Redesigning a minibinder for molybdopterin synthase

The target was molybdopterin synthase from Actinomycetota, possibly a single domain of it: MCVRAEAAVRPGTSRLTRPTLGRNCSRRCPRTCEVSDHSARSGLAPARPRGTNRYHRLVFSEQTTDHWFAVTEEPLSVGAVYDWAVRSDCGAVVVFSGTVRDHAEEAGELRTGVTHLEYEAYDEEVVPRFRAIADETRARWAGLGRIALIHRVGRLALGESSVLVVVSAPHRPEAFAAARFAIDALKAAAPIWKREEWAGGSAWGTGATEVVEPSHVRSSDEAGV

The starting design was an 84-residue minibinder: MEETVSVDQLAEKVRQKTGDEELTRRFRRRLVREVGSEDATVRLKRMRFSRRGYLLIAARFEGFLLYFRADPASRTVLVKSAED

This is the structural model for those sequences.
């Protein structure tokens, strides 16, 4: 029977697509700008916003002509950071973007079905660590142009960029080497942690499991521990 | 302004902040692994809860910064270290 093939299910399709018009509406719901029925008691200090999310978007940023370090809840713009990094005396720009994948490996196991990642950071410690990484990068490769180290925190969907490392340099060898060093150092030393989410909920949010598996492999008596 | 604390003193601060004996034992074990001795001291730079309820700890040890994230909900402890 023709189930209408409504059975043509779109499994990956987010049903969240709430068309504003129950039908395939291509129009984003443009809010009319009718505001505002505010009583205009303009003499009063702004009232504390009501209904405002009590969480701030945490943005820690330090940007100069030569570096851009940030941790932010906002989506990352590869193009903006690339454009910032371009210099007339640099013939190379390397961009690394870490993106959210639909699988993860943890403790030797492959886990699939990841739908989101959540990143949390020790926010006020991130920019100082990024500065230290950039300083070491410049010590290892002379003549680099600009360096950006930017990490997003909060909840990210598949395909979103969680981290940008962008390096400009006179030539491609140092641009590639510096970018690779910087992302590796960032992952090793910056106080940023991730938690994977799967269909099924919070049980997966502990992807930071304590890894004590060495105990099942390396007995102290075996290796002369 | 950084307080010098022993492994046990820092673990006791974790117990006081979380009320969780098992998380505290796991934190202490991880701290000992990082510093190599139950008798070591560290300089506590900062300890606070994140908005999502993780306990975040930054400490200095012998030219390194140690950053811990202790999660009371899952009782996991993560660490990252960096040269200071």
């Amino acid at each position: 029977m023709c189930v209408r093939a409504e059975a043509a299910v779109r499994p990956g399709t987010s049903r969240l697509t709430r068309p504003t018009l129950g039908r395939n509406c291509s129009r984003r719901c443009p809010r009319t700008c009718e505001v505002s029925d505010h009583s205009a008691r303009s003499g009063l200090a702004p009232a504390r916003p009501r209904g405002t999310n009590r969480y701030h978007r945490l943005v820690f940023s330090e940007q100069t002509t030569d570096h851009w370090f940030a941790v932010t809840e906002e989506p990352l713009s590869v193009g903006a950071v690339y454009d910032w990094a371009v210099r007339s005396d640099c013939g190379a720009v390397v961009v690394f973007s870490g993106t959210v994948r639909d699988h993860a490996e943890e403790a030797g196991e492959l886990r699939t079905g990841v739908t989101h990642l959540e990143y949390e950071a020790y926010d006020e410690e991130v920019v100082p660590r990024f500065r230290a990484i950039a300083d070491e990068t410049r010590a290892r490769w002379a003549g680099l142009g600009r360096i950006a180290l930017i990490h997003r925190v909060g909840r990210l969907a598949l395909g979103e960029s969680s981290v940008l490392v962008v390096v400009s340099a006179p030539h491609r060898p140092e641009a590639f080497a510096a970018a690779r060093f910087a992302i590796d150092a960032l992952k090793a030393a910056a106080p940023i942690w991730k938690r994977e989410e799967w269909a099924g909920g919070s049980a997966w949010g502990t992807g930071a499991t304590e890894v004590v598996e060495p105990s099942h492999v390396r007995s102290s008596d075996e290796a002369g521990v | 302004m950084e307080e010098t604390v022993s492994v046990d003193q820092l673990a006791e601060k974790v117990r006081q902040k979380t009320g969780d004996e098992e998380l505290t034992r796991r934190f202490r074990r991880r701290l000992v692994r990082e510093v190599g001795s139950e008798d070591a001291t560290v300089r506590l730079k900062r300890m606070r809860f994140s908005r999502r309820g993780y306990l975040l700890i930054a400490a200095r040890f012998e030219g390194f910064l140690l950053y811990f994230r202790a999660d009371p909900a899952s009782r996991t402890v993560l660490v990252k270290s960096a040269e200071d």

Nothing here was measured in a lab: every structure was computed, and every statement about binding is a prediction.

The first trial made the swaps Lys45Arg and Met47Phe in the binder's second strand. Predicted binding was weaker. Arg45 kept the salt bridge that lysine had made with the target's Glu125, while Phe47 lost methionine's faint contact with the target's Tyr122. The binder shifted, so that its Ala82 met the target's Arg129 and its Leu65 left that residue. These small changes did not clearly explain the loss, and the starting design remained the incumbent, the best design so far.

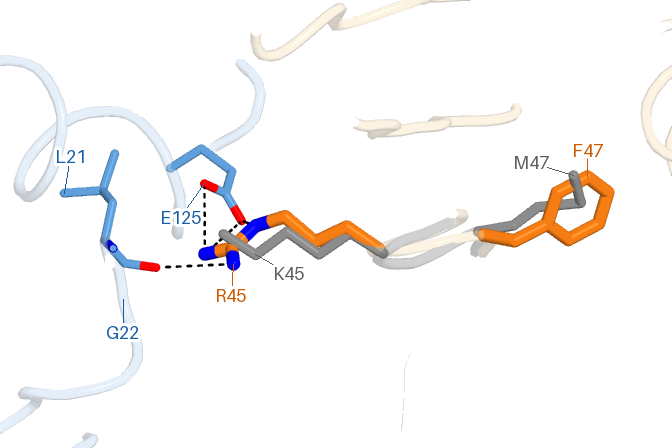
Lys45Arg and Met47Phe with target Leu21, Gly22 and Glu125, showing old side chains in gray, new ones in orange and target residues in blue. Each close-up shows one of several predicted models, with close polar atoms joined by dashes; a bond that most other predictions lack is treated as absent in the text.

Next came Lys45Glu, with Tyr54His in the third strand. The modelled interaction was about as strong as before. Glu45 gave up the salt bridge to the target's Glu125, as expected when an acid replaces a base. Tyr54 had simply rested against the target's Glu120, whereas His54 also hydrogen-bonded to it and reached the target's Trp204. The binder's Arg69 gained a salt bridge to Glu120 too. Gains and losses may have cancelled, and neither swap was kept.

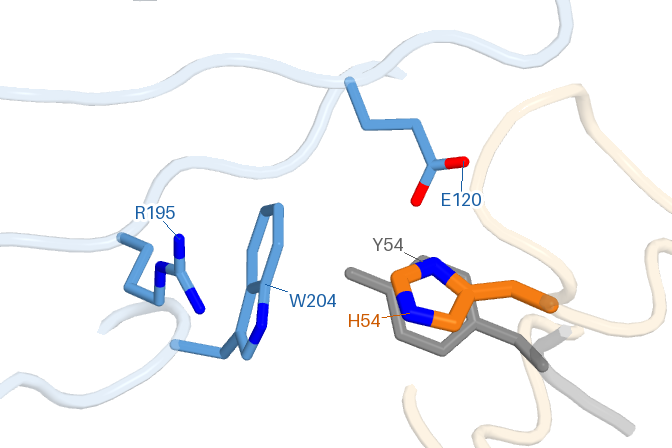
Tyr54His beside the target's Glu120, Arg195 and Trp204.

The third trial paired Arg51Tyr, in a loop, with Lys80Leu, in the fifth strand. It came out far behind in the prediction, with no reliable placement of the binder. Arg51 had formed a salt bridge with the target's Glu73, and Lys80 had hydrogen-bonded to the target's backbone at Lys187, Ala190 and Ile192. A lysine's charged tip suits exposed backbone carbonyls, to which a leucine side chain can donate nothing. Either loss could have mattered, and the incumbent stayed.

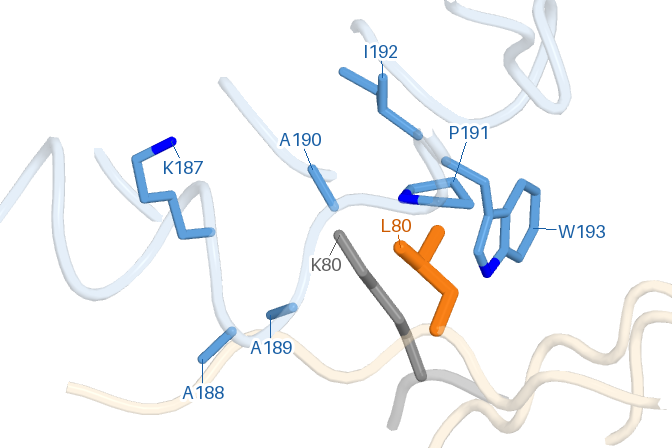
Lys80Leu, laid onto the earlier pose beside the target stretch from Lys187 to Trp193.

With Arg52Leu in the same loop and Leu56Ile in the third strand, the predicted effect was negative. Leu52 traded arginine's salt bridge to the target's Glu118 for nonpolar contact and backbone hydrogen bonds to the target's Glu120 and Arg195. Ile56 stayed against the target's Tyr122 and added Trp193. As the binder moved, however, its Arg46 lost a backbone hydrogen bond to Tyr122, and its Arg48 and Arg51 lost salt bridges to the target's Glu124 and Glu73. The new contacts apparently did not repay those losses, and the pair was dropped.

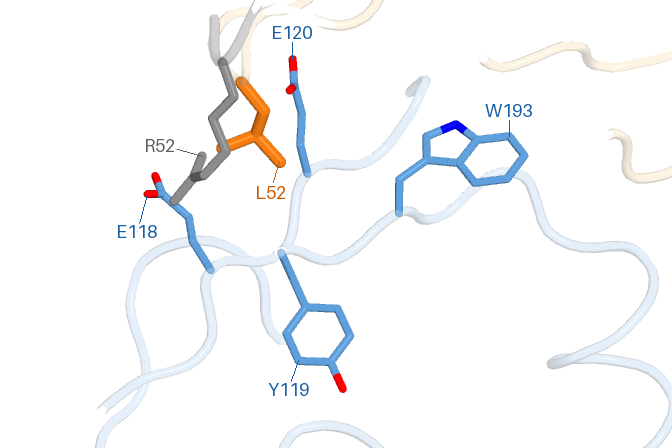
Arg52Leu with the target's Glu118, Tyr119, Glu120 and Trp193.

Lys45Arg was then combined with Arg69Glu in the fourth strand. Predicted binding was essentially unchanged. Position 45 still paired with the target's Glu125, and Glu69 lay against the target's Trp193 as arginine had. At the target's Glu118, a hydrogen bond from the binder's Tyr54 replaced the salt bridge from its Arg52. Tolerance of a charge reversal suggested that position 69 contributed mostly through the carbon portion of its side chain. The incumbent was retained.

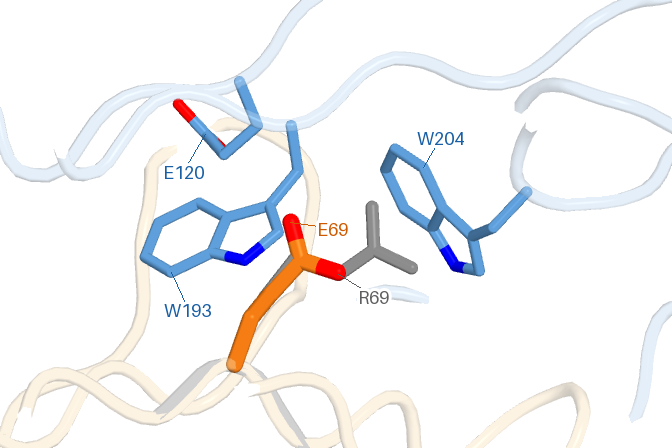
Arg69Glu near the target's Glu120, Trp193 and Trp204.

The sixth trial introduced Tyr67Glu in the fourth strand and Ser81Tyr in the closing loop. The modelled interaction got much weaker, and the binder's position became uncertain. Tyr67 had nestled among the target's Tyr122, Glu125, Arg129, Pro191 and Trp193, hydrogen-bonding to Glu125 and Arg129. Glutamate would remove that broad ring and put a negative charge near Glu125. Ser81 had only grazed the target's Ala188 and Ala189, though a bulky tyrosine there might also have interfered. Both swaps were discarded.

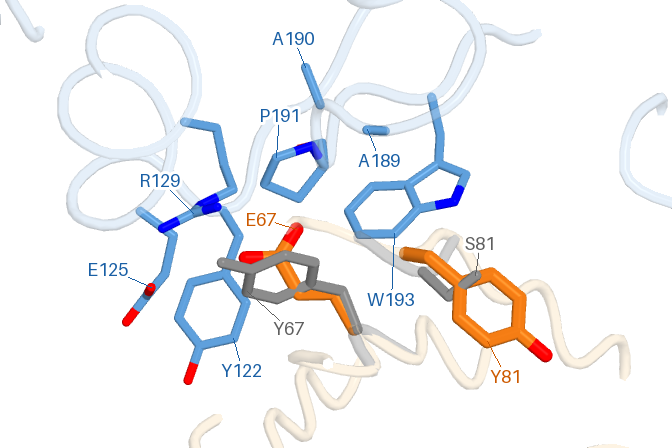
Tyr67Glu and Ser81Tyr on the earlier pose, with target residues including Tyr122, Glu125, Arg129, Ala189 and Trp193.

Tyr67Ile followed, together with Leu78Phe in the fifth strand. Predicted binding was far weaker, and no trustworthy complex emerged. Isoleucine is hydrophobic but has neither tyrosine's flat face nor its hydrogen-bonding group, so greasiness alone may not satisfy this site. Leu78 had touched the target's Trp193, where phenylalanine could have been too large. The two effects could not be separated, and the incumbent stood.

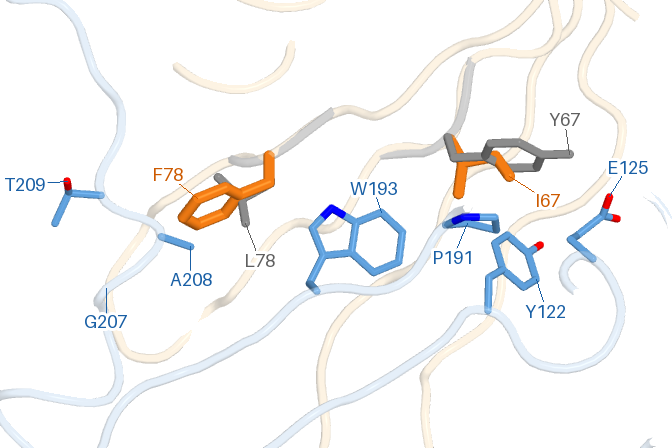
Tyr67Ile and Leu78Phe on the earlier pose, with target residues including Tyr122, Glu125, Pro191 and Trp193.

For Arg48Ile in the second strand and Ala82Asp in the closing loop, the predicted effect was strongly negative. The model could not settle on how the proteins met. Arg48 had lain along the target's Tyr122 while pairing with Glu124, a double role that isoleucine cannot fill. Ala82 had sat against the target's Ala189, a nonpolar neighbour with little to offer aspartate. Either change was a plausible cause, and neither went forward.

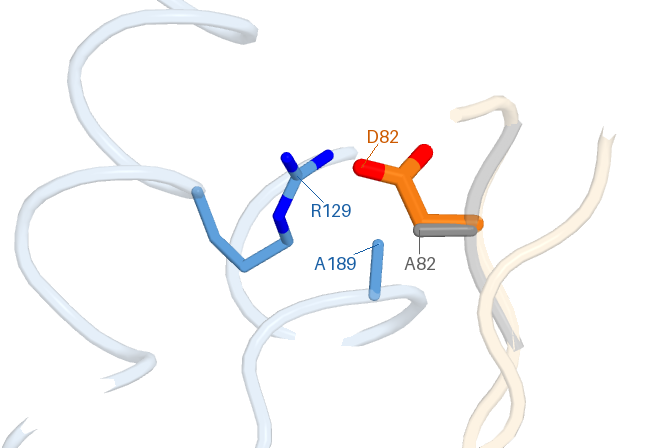
Ala82Asp on the earlier pose, beside the target's Arg129 and Ala189.

The ninth trial made Tyr54Arg and Tyr67Trp, and came out ahead in the prediction. Where Tyr54 had only touched the target's Glu120, Arg54 formed salt bridges with both Glu118 and Glu120, despite the nearby positive charge of the target's Arg195. Trp67 kept tyrosine's neighbours and its hydrogen bond to the target's Glu125, though not the one to Arg129. The binder's Arg69 also paired with Glu120, while its Leu65 slipped off Arg129. Better charge matching with an aromatic ring preserved was a reasonable explanation, although neither swap was tested alone. This design became the incumbent.

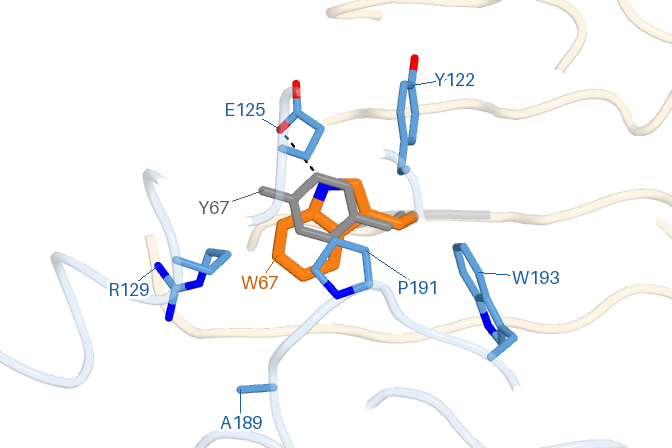
Tyr67Trp among the target's Tyr122, Glu125, Arg129, Ala189, Pro191 and Trp193.

On that background came Phe64Glu and Arg69Leu, both in the fourth strand. The modelled interaction got much stronger. Position 64 made no lasting contact with the target before or after. Leu69 surrendered the salt bridge to the target's Glu120 but lay against that residue, Trp193 and now Trp204, and leucine is a natural partner for tryptophan rings. The binder's Arg52 moved from the target's Glu118 to Glu73 and Glu120, and its Arg51 gained a hydrogen bond to the backbone of the target's Tyr55. Improved hydrophobic fit may have helped, but an indirect effect of Glu64 could not be excluded. Both swaps were carried into the new incumbent.

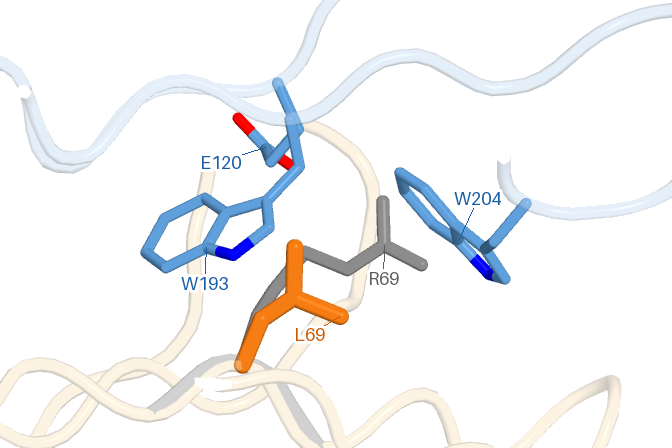
Arg69Leu with the target's Glu120, Trp193 and Trp204.

Trp67Tyr and Lys80Arg were tried next, and predicted binding held roughly level. Tyr67 kept the contacts tryptophan had made and restored the hydrogen bond to the target's Arg129. Arg80 remained against the target's Pro191 and Trp193 and still bonded to the backbone of Ile192, but no longer to that of Ala190. Each swap preserved the basic chemistry of its site, which probably explained the tolerance. The incumbent kept Trp67 and Lys80.

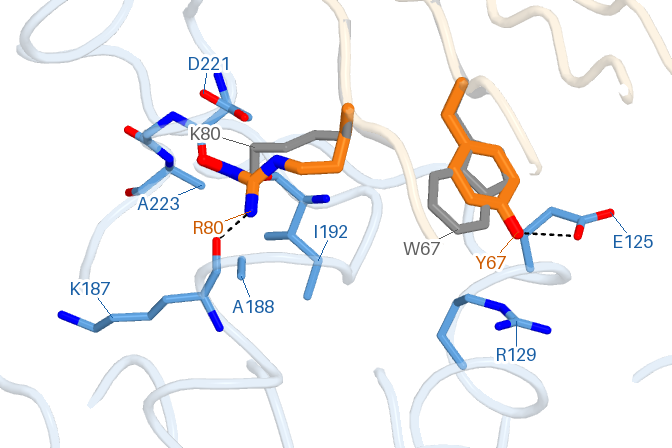
Lys80Arg and Trp67Tyr with target residues including Glu125, Arg129, Lys187 and Ile192.

The twelfth trial changed the loop through Arg51Gln and Arg52Val. The predicted effect was close to neutral. Arg51 had engaged the target's Tyr55, Leu58 and Glu73, and Arg52 had paired with Glu73 and Glu120, yet their replacements hardly reached the target. The contacts alone would have suggested a loss. Perhaps these loop salt bridges were worth little in this design, since exposed charges also interact well with water. The incumbent was unchanged.

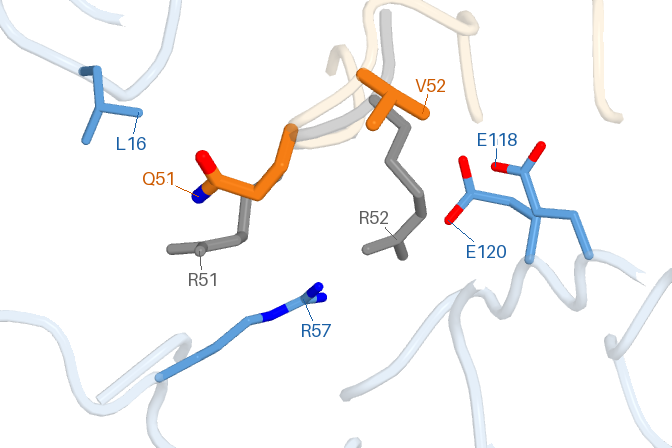
Arg51Gln and Arg52Val near the target's Leu16, Arg57, Glu118 and Glu120.

After Leu56Glu and Glu83Asn, the latter near the binder's tail, predicted binding was weaker. Glu56 still touched the target's Tyr122, as leucine had, but brought a negative charge close to the target's Glu120. Asn83 met the target's Glu213 in place of faint contacts with Arg10 and Arg129. The binder resettled, gaining backbone hydrogen bonds to Tyr122 from its Ile57 and Phe68 while its Arg46 and Arg48 lost their bond and contact there. Repulsion at position 56 was a likely contributor, and the pair was set aside.

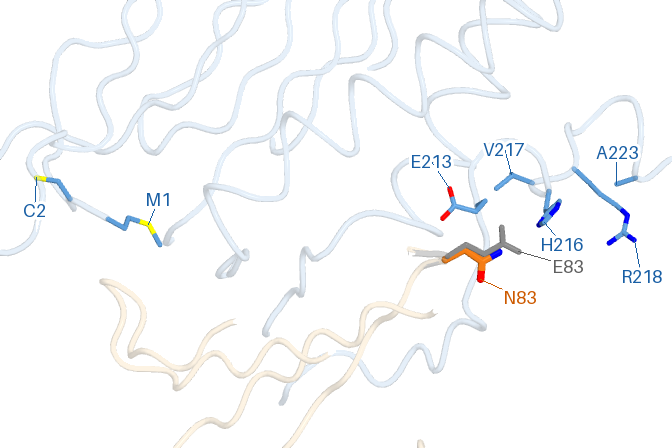
Glu83Asn with target residues including Glu213, His216, Val217 and Arg218.

A trial of Trp67Tyr with Leu78Val finished about even in the prediction. Tyr67 again hydrogen-bonded to the target's Glu125 and Arg129, where tryptophan had bonded only to Glu125. The shorter Val78 kept leucine's contact with the target's Trp193 but lost Trp204. This suggested that position 67 accepted either ring and that position 78 could shrink a little. Neither swap was adopted.

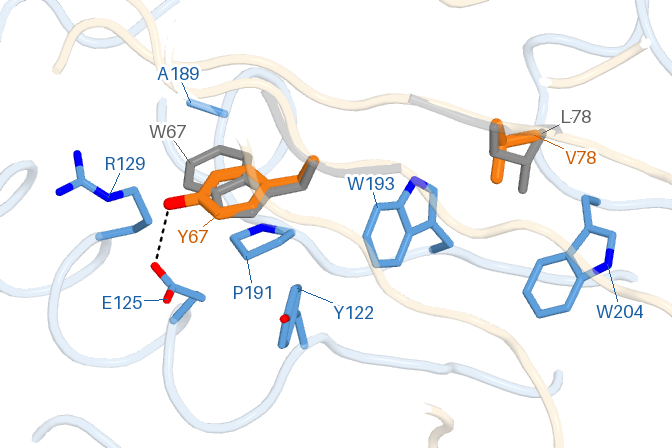
Trp67Tyr and Leu78Val with target residues including Glu125, Arg129, Trp193 and Trp204.

Leu56Asp was then paired with Lys80Leu. The modelled interaction got far weaker, leaving no dependable binding arrangement. Aspartate replaced a nonpolar partner of the target's Tyr122 with an acid, on an already acidic surface. Leu80 could not make lysine's hydrogen bonds to the target's backbone at Ala190 and Ile192. Both designs containing Lys80Leu had now fared very poorly, which cast suspicion on that swap without isolating it. The incumbent stayed.

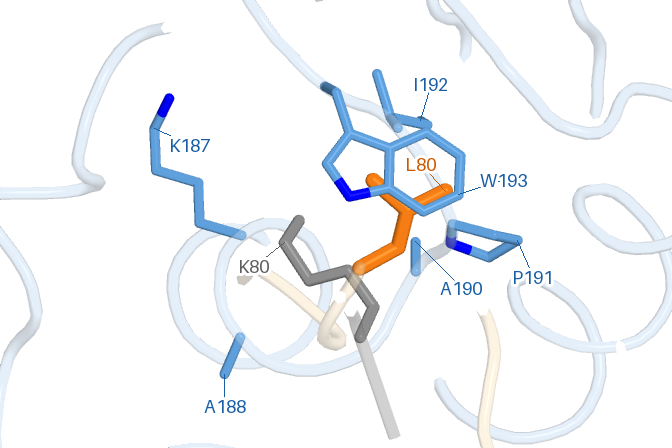
Lys80Leu on the earlier pose, with the target's Lys187, Ala188 and Ala190 through Trp193.

The sixteenth trial made Arg48Gln and Arg51Gln, and predicted binding scarcely moved. Gln48 still lay along the target's Tyr122 and replaced the salt bridge to Glu124 with a hydrogen bond. Gln51 only brushed the target's Glu73, while the binder's Arg46 switched from Glu124 to Glu125. A long polar side chain therefore seemed sufficient at position 48, even without a charge. These swaps were not kept.

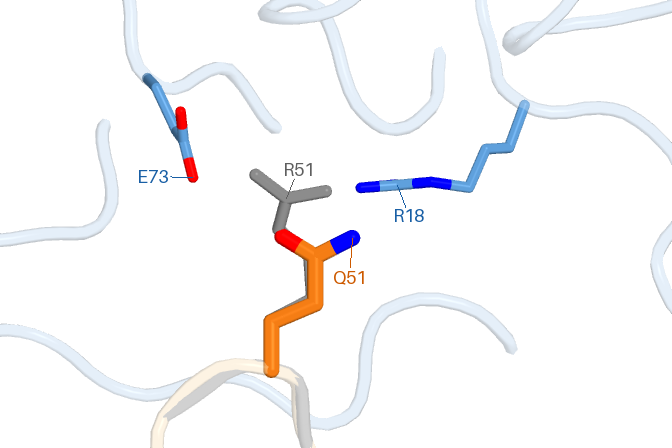
Arg51Gln near the target's Arg18 and Glu73.

The best design overall came from the tenth trial and carried Tyr54Arg, Phe64Glu, Tyr67Trp and Arg69Leu. Its interface was modelled with confidence, and its predicted binding was far stronger than that of the start.

Its sequence was: MEETVSVDQLAEKVRQKTGDEELTRRFRRRLVREVGSEDATVRLKRMRFSRRGRLLIAARFEGELLWFLADPASRTVLVKSAED

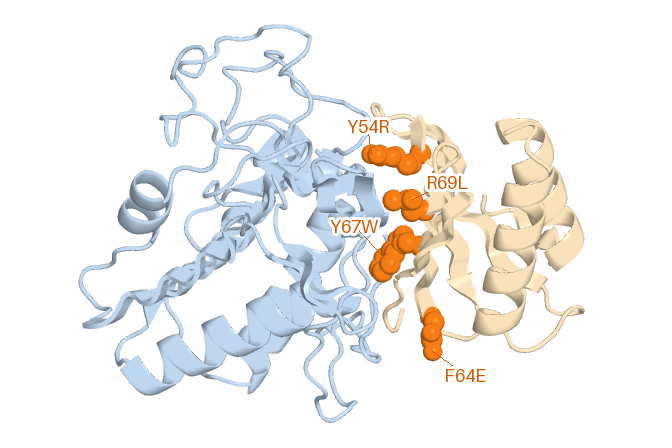
The whole final complex, with the target in pale blue, the binder in pale orange and side chains that differ from the start as orange spheres.

Although paired swaps left individual effects uncertain, the predictions favored a binder that covered the target's aromatic residues and complemented the acids beside them. At binder position 67 they favored tryptophan or tyrosine, lying against the target's Pro191 and Trp193 and hydrogen-bonding to Glu125. Leucine at 69 and leucine or valine at 78 suited the target's Trp193 and Trp204 patch, and leucine at 56 suited its Tyr122. Lysine or arginine at 80 served the target's backbone around Ile192. Arginine at 54 matched the target's Glu118 and Glu120, while Arg46 and an arginine or glutamine at 48 held its Tyr122 and neighbouring glutamates. The charges at binder positions 45, 51 and 52 appeared more negotiable. On this evidence, the choices to avoid were a nonaromatic residue at 67, leucine at 80 and an acid at 56, with more tentative warnings against isoleucine at 48 and aspartate at 82.